Client: The target is a bacterial TNase-like domain-containing protein, with this sequence: MKKLITTLMISTLFFSACDRGAASPPPSNNSTDETITYRVIDVYDGDTIELDDGQTVRLVGINTPEMNYGGTPEPCAQEATDYTTAVSLYKDCYLVYNTSVGDSIDPYDRTLAFVHILPDSFCLNIEIVRAGWSEDWDYYPVRSDYEVLFEEAEAEAIAAGRGIWDPGENCD

The starting minibinder is: MDEDRFVVVVGGRVQEMTLEEAVRLADRLGPERFAKLARNPGVLGFSEANARVVLEALRERRAARQ

Here is the predicted structure of the unmutated complex.
């Protein structure tokens, strides 16, 4: 006979991971610790997605090759779209806005944000750069807490010759 | 009883995905692109057996649409 001890003893081991307080937390929004989650329900191209609340998100800091719907896709536009689709579609996420640097909505009514995919909280914007489907795009500045992460991701993609950095892909 | 769930790698990270989710993804990407990406754990990692299950289910879905 035993109690439903469902002892949280195992949970305390999970708790000891917090002793890594020296590790920098992921970038977050400015206001509160409250995190609103969404689900990615569609991917329009490599840098544009749709969430389950109907908002369209334009991924800040990147510029993937254009699909040019109704015309001719740029080289590698489909490859970039496939990457974003594979790693984000149907996943839960939360948004971090590019506040203090720029607007959170563009003239086309798209949300300008960094998209963090759950449960790992990796930044989709940065991983697209790391995979080689966008440069670190300096046309729009990004928050300082993201700058080094984008630079490191781009350097890695270049060094590994991924995607647009692979001469064999012909993404020009 | 239990829902069929795959343990997969998404963006280099271990996650779960139902068969229906996997088939929808494979249909969206197309079978050849899904198969290519499914062998790359940096993008979308499936075991060979699980990828085959997904692709067969996709093939049946597409055949039914004619």
């Amino acid at each position: 006979m035993k109690k439903l001890i469902t002892t949280l003893m195992i949970s305390t081991l999970f708790f000891s991971a917090c002793d890594r307080g020296a590790a920098s937390p992921p970038p977050s929004n400015n206001s509160t610790d409250e995190t609103i989650t969404y689900r990615v329900i569609d991917v329009y191209d490599g840098d544009t997605i749709e969430l389950d609340d109907g908002q369209t998100v334009r991924l800040v800091g990147i510029n993937t090759p254009e699909m040019n719907y109704g015309g001719t896709p740029e080289p590698c536009a489909q490859e970039a779209t496939d990457y974003t689709t594979a790693v984000s579609l149907y996943k839960d996420c939360y948004l971090v806005y590019n506040t203090s640097v720029g607007d959170s909505i563009d003239p086309y009514d798209r949300t300008l944000a960094f998209v963090h995919i759950l449960p790992d909280s990796f930044c989709l914007n940065i991983e697209i750069v790391r995979a080689g489907w966008s440069e670190d795009w300096d046309y729009y500045p990004v928050r300082s807490d993201y700058e080094v992460l984008f630079e490191e991701a781009e350097a890695e993609a270049i060094a590994a010759g991924r995607g647009i950095w692979d001469p064999g892909e012909n993404c020009d | 009883m239990d829902e069929d769930r795959f343990v997969v790698v998404v963006g280099g990270r271990v996650q779960e995905m139902t068969l229906e989710e996997a088939v929808r993804l494979a249909d969206r990407l197309g079978p050849e692109r899904f198969a290519k990406l499914a062998r790359n754990p940096g993008v979308l990692g499936f075991s060979e057996a699980n990828a085959r299950v997904v692709l067969e289910a996709l093939r049946e879905r597409r055949a039914a649409r004619q």

Consultant: All the structures and binding effects we discuss are computed predictions, not laboratory measurements.

Client: What does the binder substitution M17R do?

Consultant: It is predicted to boost binding, and it is carried forward. On the binder's second strand, Met17 only grazes the target's Lys91, whereas Arg17 rests against it despite their shared positive charge. The binder also shifts: its Val8 meets target Val87, and its Val10 reaches Phe122 and Glu127, while its Arg13 and Gln15 give up earlier contacts. The benefit may come from this repositioning.

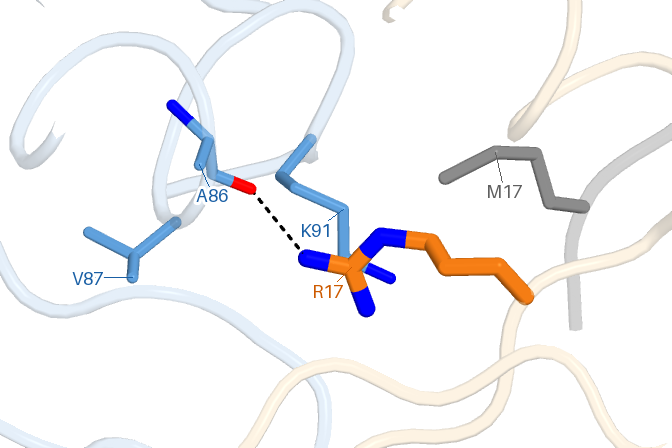
M17R near target Ala86, Val87 and Lys91, with the old side chain gray, the new one orange and target residues blue. The close-ups each come from a single predicted structure, whose polar contacts are dashed; the text counts only contacts that most of the models share.

Client: And R17A at the same position?

Consultant: That is predicted to diminish binding, so Arg17 stays. Alanine makes no lasting contact with the target, and as the binder moves, its Val8 leaves target Val87. Removing the like charge beside target Lys91 apparently does not repay the lost reach.

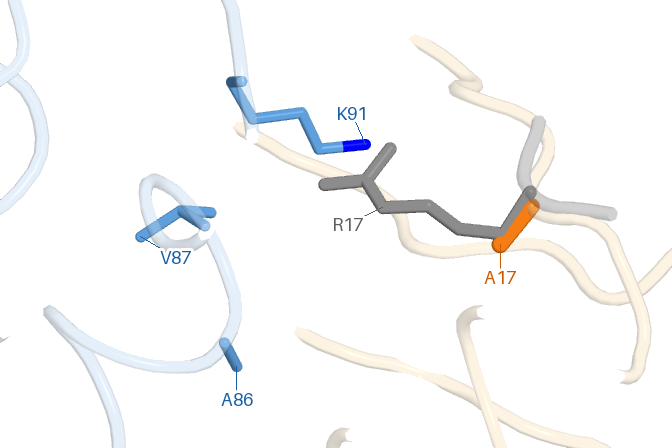
R17A near target Ala86, Val87 and Lys91.

Client: How does Q15F/A51L fare?

Consultant: The pair is expected to diminish binding and is dropped. Binder Gln15, on the second strand, hydrogen-bonds to target Asp120 and lies against Phe122; phenylalanine keeps only the Phe122 contact. Position 51, in the binder's third helix, stays off the target. The binder shifts, losing contacts that include its Gly11 backbone hydrogen bond to target Glu127. Neither substitution can be blamed alone.

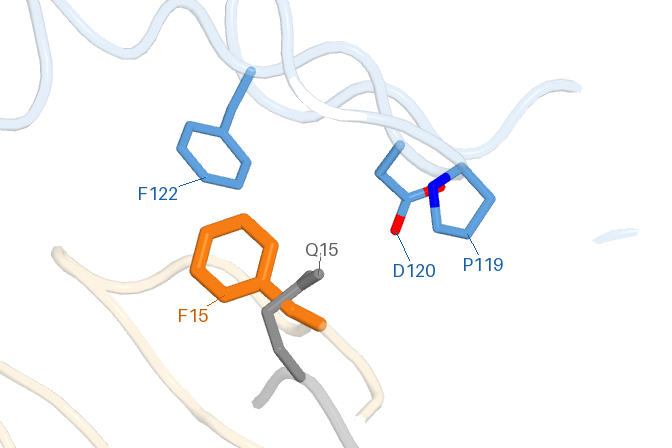
Q15F near target Pro119, Asp120 and Phe122.

Client: What about V10W/R33M?

Consultant: Predicted binding is greatly diminished, and the binder has no reliable placement. In the best design so far, Val10 on the first strand nestles against target Val87, Phe122 and Glu127, while Arg33 in the second helix forms a salt bridge with target Asp82. Tryptophan may be too bulky, and methionine cannot supply the charge, but this round does not separate those effects.

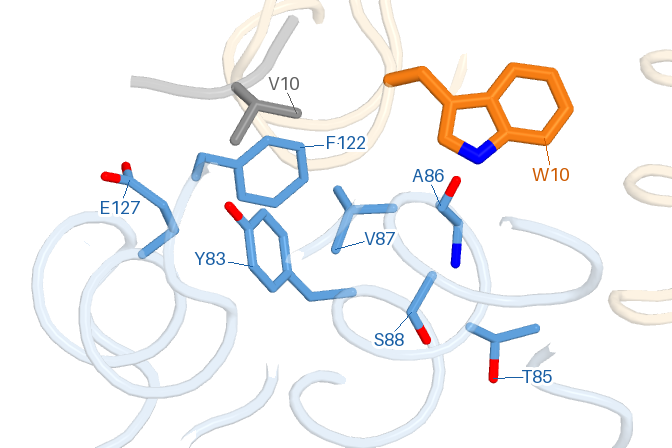
V10W, overlaid on the earlier design's pose, near target Val87, Phe122 and Glu127.

Client: What happens with L25F?

Consultant: This single substitution is predicted to diminish binding sharply. Leu25, in the binder's first helix, sits against Thr85 and Ala86 on a target helix. With phenylalanine, no dependable arrangement emerges. Both side chains are hydrophobic, so the likely problem is fitting a rigid ring where leucine's branched tip lies.

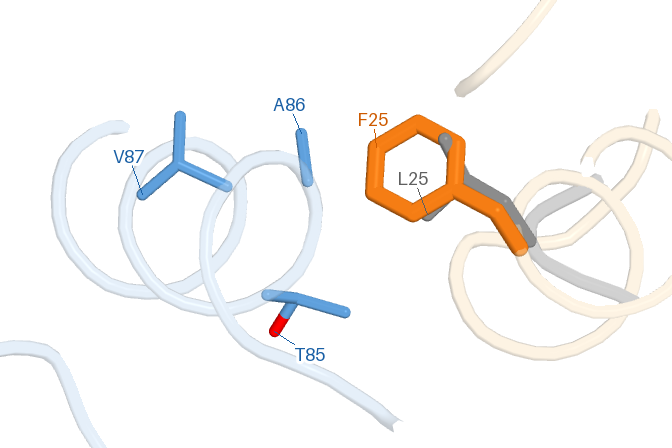
L25F, overlaid on the earlier design's pose, near target Thr85, Ala86 and Val87.

Client: And R17L/A51L?

Consultant: Predicted binding is essentially unchanged, so the best design so far stands. Leu17 only brushes target Lys91, and Leu51 stays clear of the target. The binder shifts, its Arg13 gaining target Phe122 while other contacts go, including its Lys36 salt bridge to target Glu79. A charge at position 17 seems dispensable, at least in this pairing.

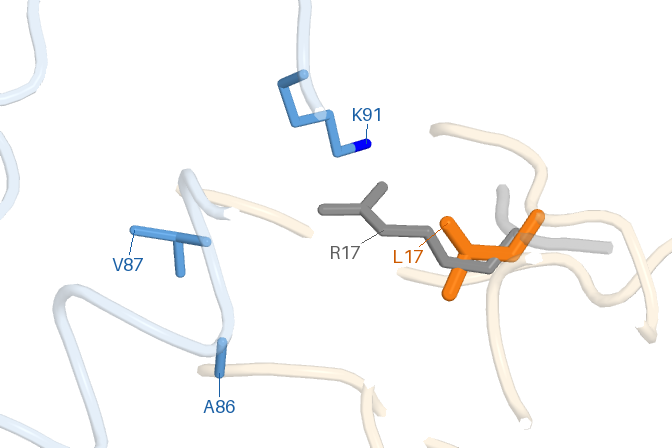
R17L near target Ala86, Val87 and Lys91.

Client: How does Q15R compare?

Consultant: It is predicted to diminish binding. Like glutamine, arginine lies against target Asp120 and Phe122, and it replaces the hydrogen bond to Asp120 with a salt bridge. That looks attractive, so the contacts do not explain the result. An exposed charge pair need not be a net gain, since both partners must shed some water.

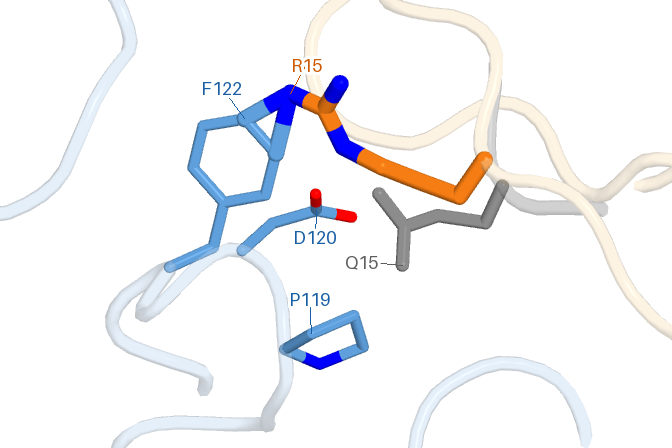
Q15R near target Pro119, Asp120 and Phe122.

Client: What does N50Q do?

Consultant: A boost in binding is predicted, and Gln50 joins the best design so far. Neither residue makes lasting target contact from this spot in the binder's third helix. Glutamine generally suits helices better than asparagine, so it might steady the fold, but the interface offers no explanation.

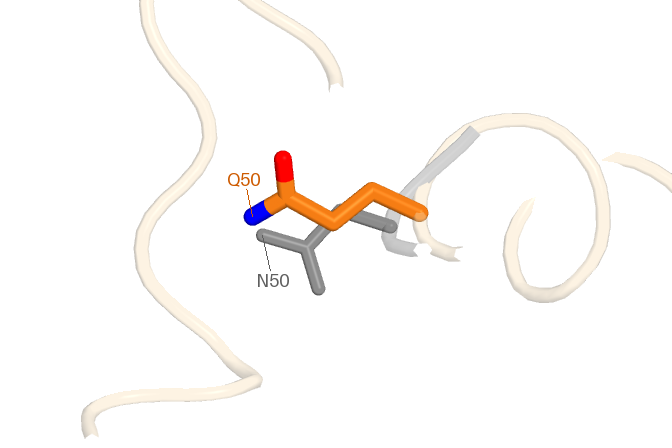
N50Q, with no target residue close enough to be drawn.

Client: What comes of G11E/L25M?

Consultant: Together they are predicted to diminish binding severely, leaving the binder's position uncertain. Binder Gly11 lies in a loop and hydrogen-bonds through its backbone to target Glu127, so glutamate there could bring two negative charges together. Methionine also replaces leucine's branched shape against target Thr85 and Ala86. Either could be responsible.

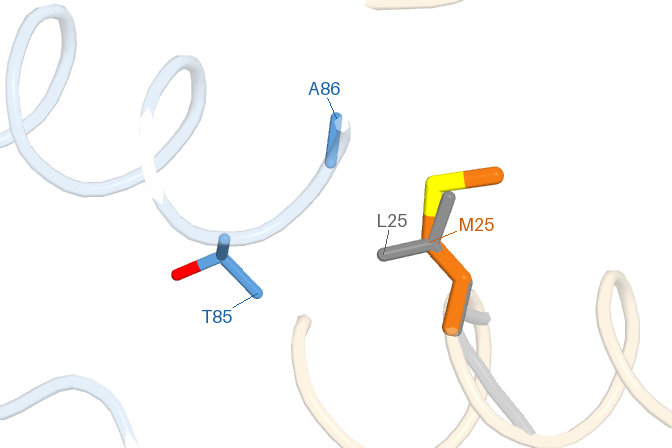
L25M, overlaid on the earlier design's pose, near target Thr85 and Ala86.

Client: And Q15F/G45R?

Consultant: This pair is predicted to boost binding, and both are kept. Phe15 gives up glutamine's hydrogen bond but lies against both target Asp120 and Phe122, a plausible partner for another ring. Loop position 45 stays off the target. Elsewhere, binder Arg13 gains a hydrogen bond to the target's Ser121 backbone, and Arg17 a salt bridge to Asp120. Q15F fared differently alongside A51L and before N50Q, so it cannot take sole credit.

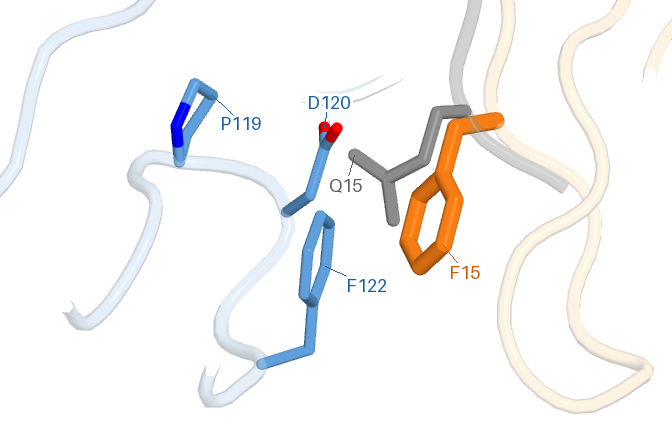
Q15F near target Pro119, Asp120 and Phe122.

Client: What is the effect of G11Y/L29R?

Consultant: Binding is expected to diminish greatly, with no trustworthy model of the complex. Binder Gly11 skims target Glu127 and Arg130, where a tyrosine ring may not fit. Leu29, in the binder's first helix, rests on target Asp82 and Thr85. Arginine could in principle pair with Asp82, but might spoil that close fit. The two effects are not separated.

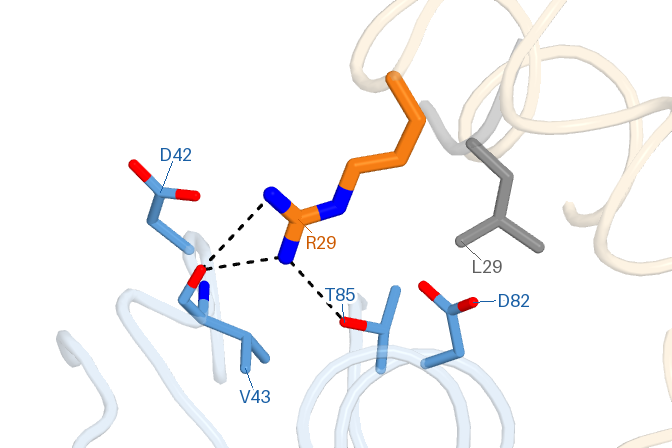
L29R near target Asp42, Val43, Asp82 and Thr85.

Client: What about L25E?

Consultant: It too is predicted to diminish binding by a large margin, and the binder's placement becomes unreliable. Glutamate would put a charge against target Thr85 and Ala86, neither of which can neutralize it. Taken with the phenylalanine result, this suggests the site needs both leucine's shape and its nonpolar character.

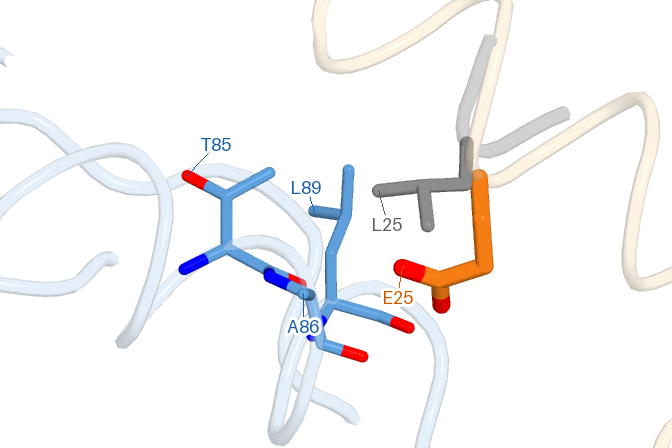
L25E, overlaid on the earlier design's pose, near target Thr85, Ala86 and Leu89.

Client: How does V8I/L37M turn out?

Consultant: The prediction is a boost in binding, so both are carried forward. In the binder's second helix, Leu37 only skims target Asp82 and Ala86, while the longer, flexible methionine settles against them. Ile8, on the first strand, remains marginal, just reaching target Ala86. Binder Glu21 gains a salt bridge to target Lys91, though Arg33 loses a hydrogen bond to Gln78. Met37's closer fit is a plausible contributor, but is not isolated.

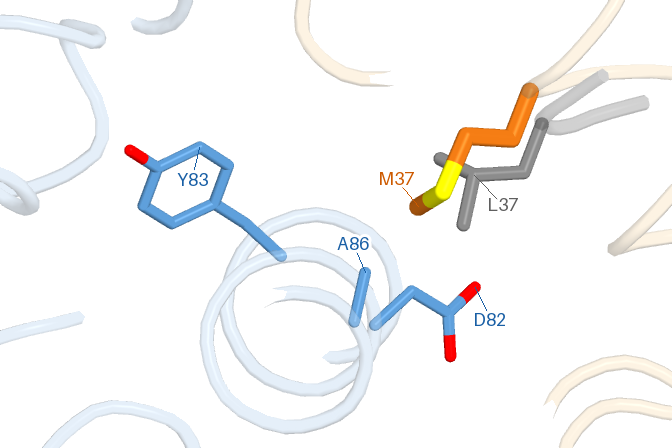
L37M near target Asp82, Tyr83 and Ala86.

Client: And F15L/R33N?

Consultant: These are predicted to diminish binding and are not kept. Leu15 still meets target Asp120 but loses Phe122. Asn33, short and neutral, hardly reaches target Gln78 and Asp82, so arginine's salt bridge disappears. Binder Arg17 also comes away from target Lys91. Both smaller side chains give up contact, and either may matter.

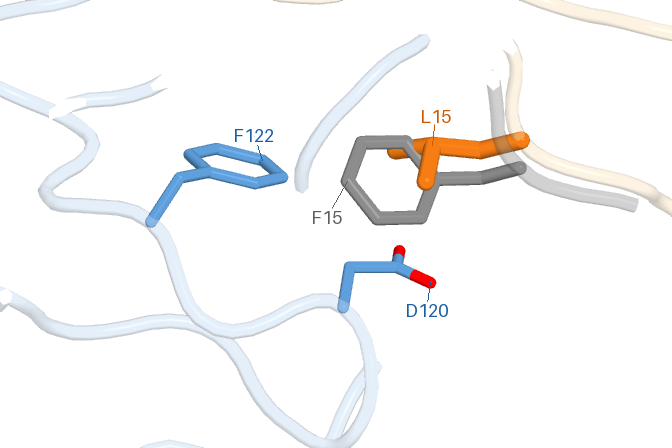
F15L near target Asp120 and Phe122.

Client: What do G11A/V43A do?

Consultant: Predicted binding diminishes steeply. Ala11 touches target Arg130 but lacks glycine's backbone hydrogen bond to Glu127. The binder's own Val43, in a loop, leans on target Tyr83, which alanine scarcely reaches. Binder Arg13 loses its bond to target Ser121, and Arg13 and Arg24 end up near the target's like-charged Arg130 and Arg39, respectively. Even small substitutions appear able to unsettle this interface.

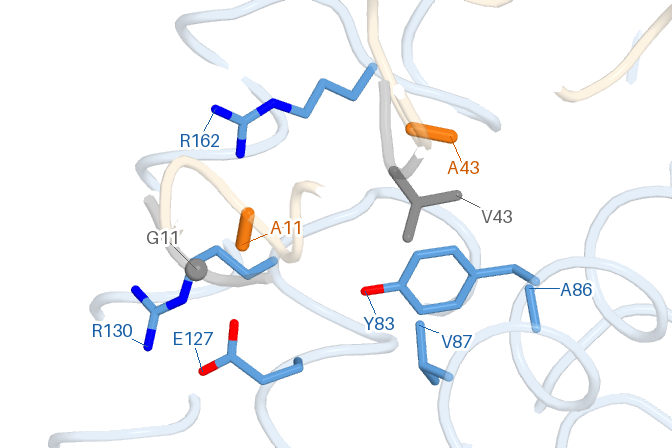
G11A/V43A near target Tyr83, Glu127 and Arg130.

Client: How about R17H/R24W?

Consultant: They are predicted to diminish binding drastically, with no credible placement for the binder. Its Arg17 has been resting on target Lys91 and pairing with Asp120, which the shorter, mostly neutral histidine is unlikely to reproduce. Arg24, in the first helix, lies along target Tyr90, where tryptophan may be too broad. Which matters more is unresolved.

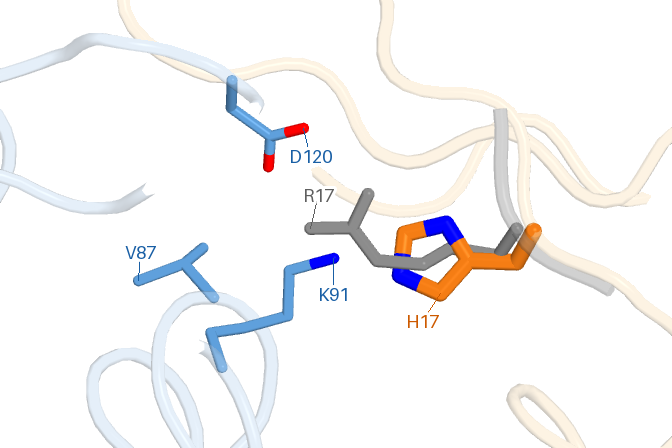
R17H, overlaid on the earlier design's pose, near target Val87, Lys91 and Asp120.

Client: And V10L/L29Y?

Consultant: Again binding is predicted to diminish greatly, and the model cannot place the binder with confidence. Both substitutions enlarge side chains already in contact: binder Val10 with target Val87, Phe122 and Glu127, and Leu29 with Asp82 and Thr85. Crowding at either site is a reasonable inference.

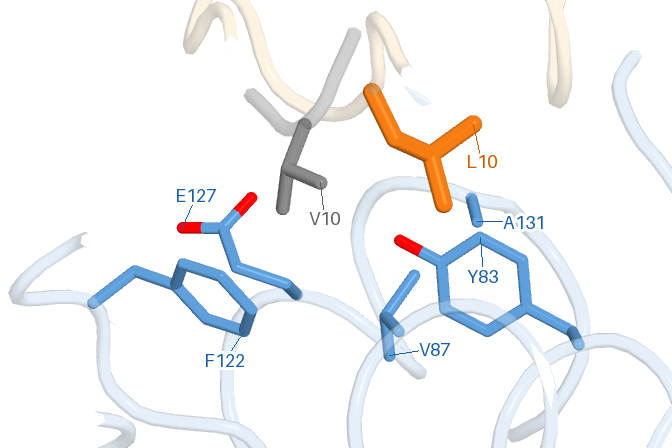
V10L, overlaid on the earlier design's pose, near target Val87, Phe122 and Glu127.

Client: What happens with R24L/R33M?

Consultant: The pair is expected to diminish binding. Leu24 keeps the contact with target Tyr90. Met33 touches target Asp82 but loses the salt bridge and the Gln78 contact, and binder Met37 leaves target Ala86. The lost charge pair is a likely cause, although Arg33 is never replaced alone.

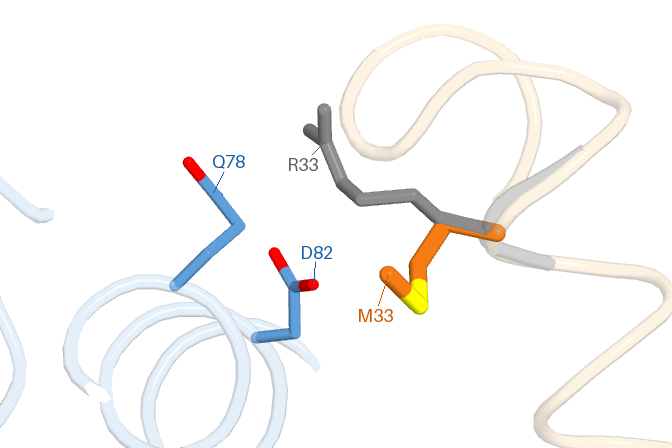
R33M near target Gln78 and Asp82.

Client: Which design is best overall?

Consultant: The one carrying V8I/Q15F/M17R/L37M/G45R/N50Q. Its predicted binding is far better than the starting design's, and its interface is modelled with confidence. The sequence is: MDEDRFVIVVGGRVFERTLEEAVRLADRLGPERFAKMARNPGVLRFSEAQARVVLEALRERRAARQ

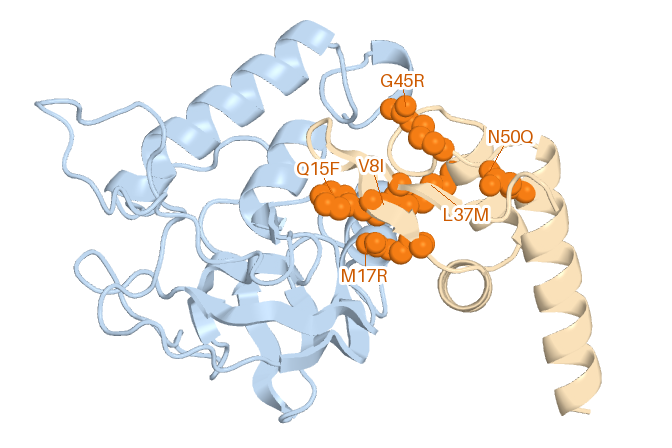
The final complex, with the target pale blue, the binder pale orange and side chains that differ from the start as orange spheres.

Client: So what does this target want from a binder?

Consultant: The predictions favor closely fitted nonpolar side chains along the target helix running from Gln78 to Val87. Binder Leu25 against Thr85 and Ala86 has the most direct support. Binder Val10, Leu29, Met37 and Val43 complete that surface, with Phe15 against target Phe122 and glycine at position 11 bonding through its backbone to Glu127. The evidence for these comes from paired substitutions.

Around them, the favored design pairs opposite charges, binder to target: Arg17 with Asp120, Glu21 with Lys91, Arg28 with Asp42, Arg33 with Asp82 and Lys36 with Glu79. Binder Arg13 bonds to the target's Ser121 backbone, and Arg24 lies along Tyr90.

The predictions argue against a ring or a negative charge at binder position 25, alanine at 17 and arginine at 15, despite its salt bridge. Less directly, they discourage enlarging positions 10, 11 and 29 or removing the charge at 33.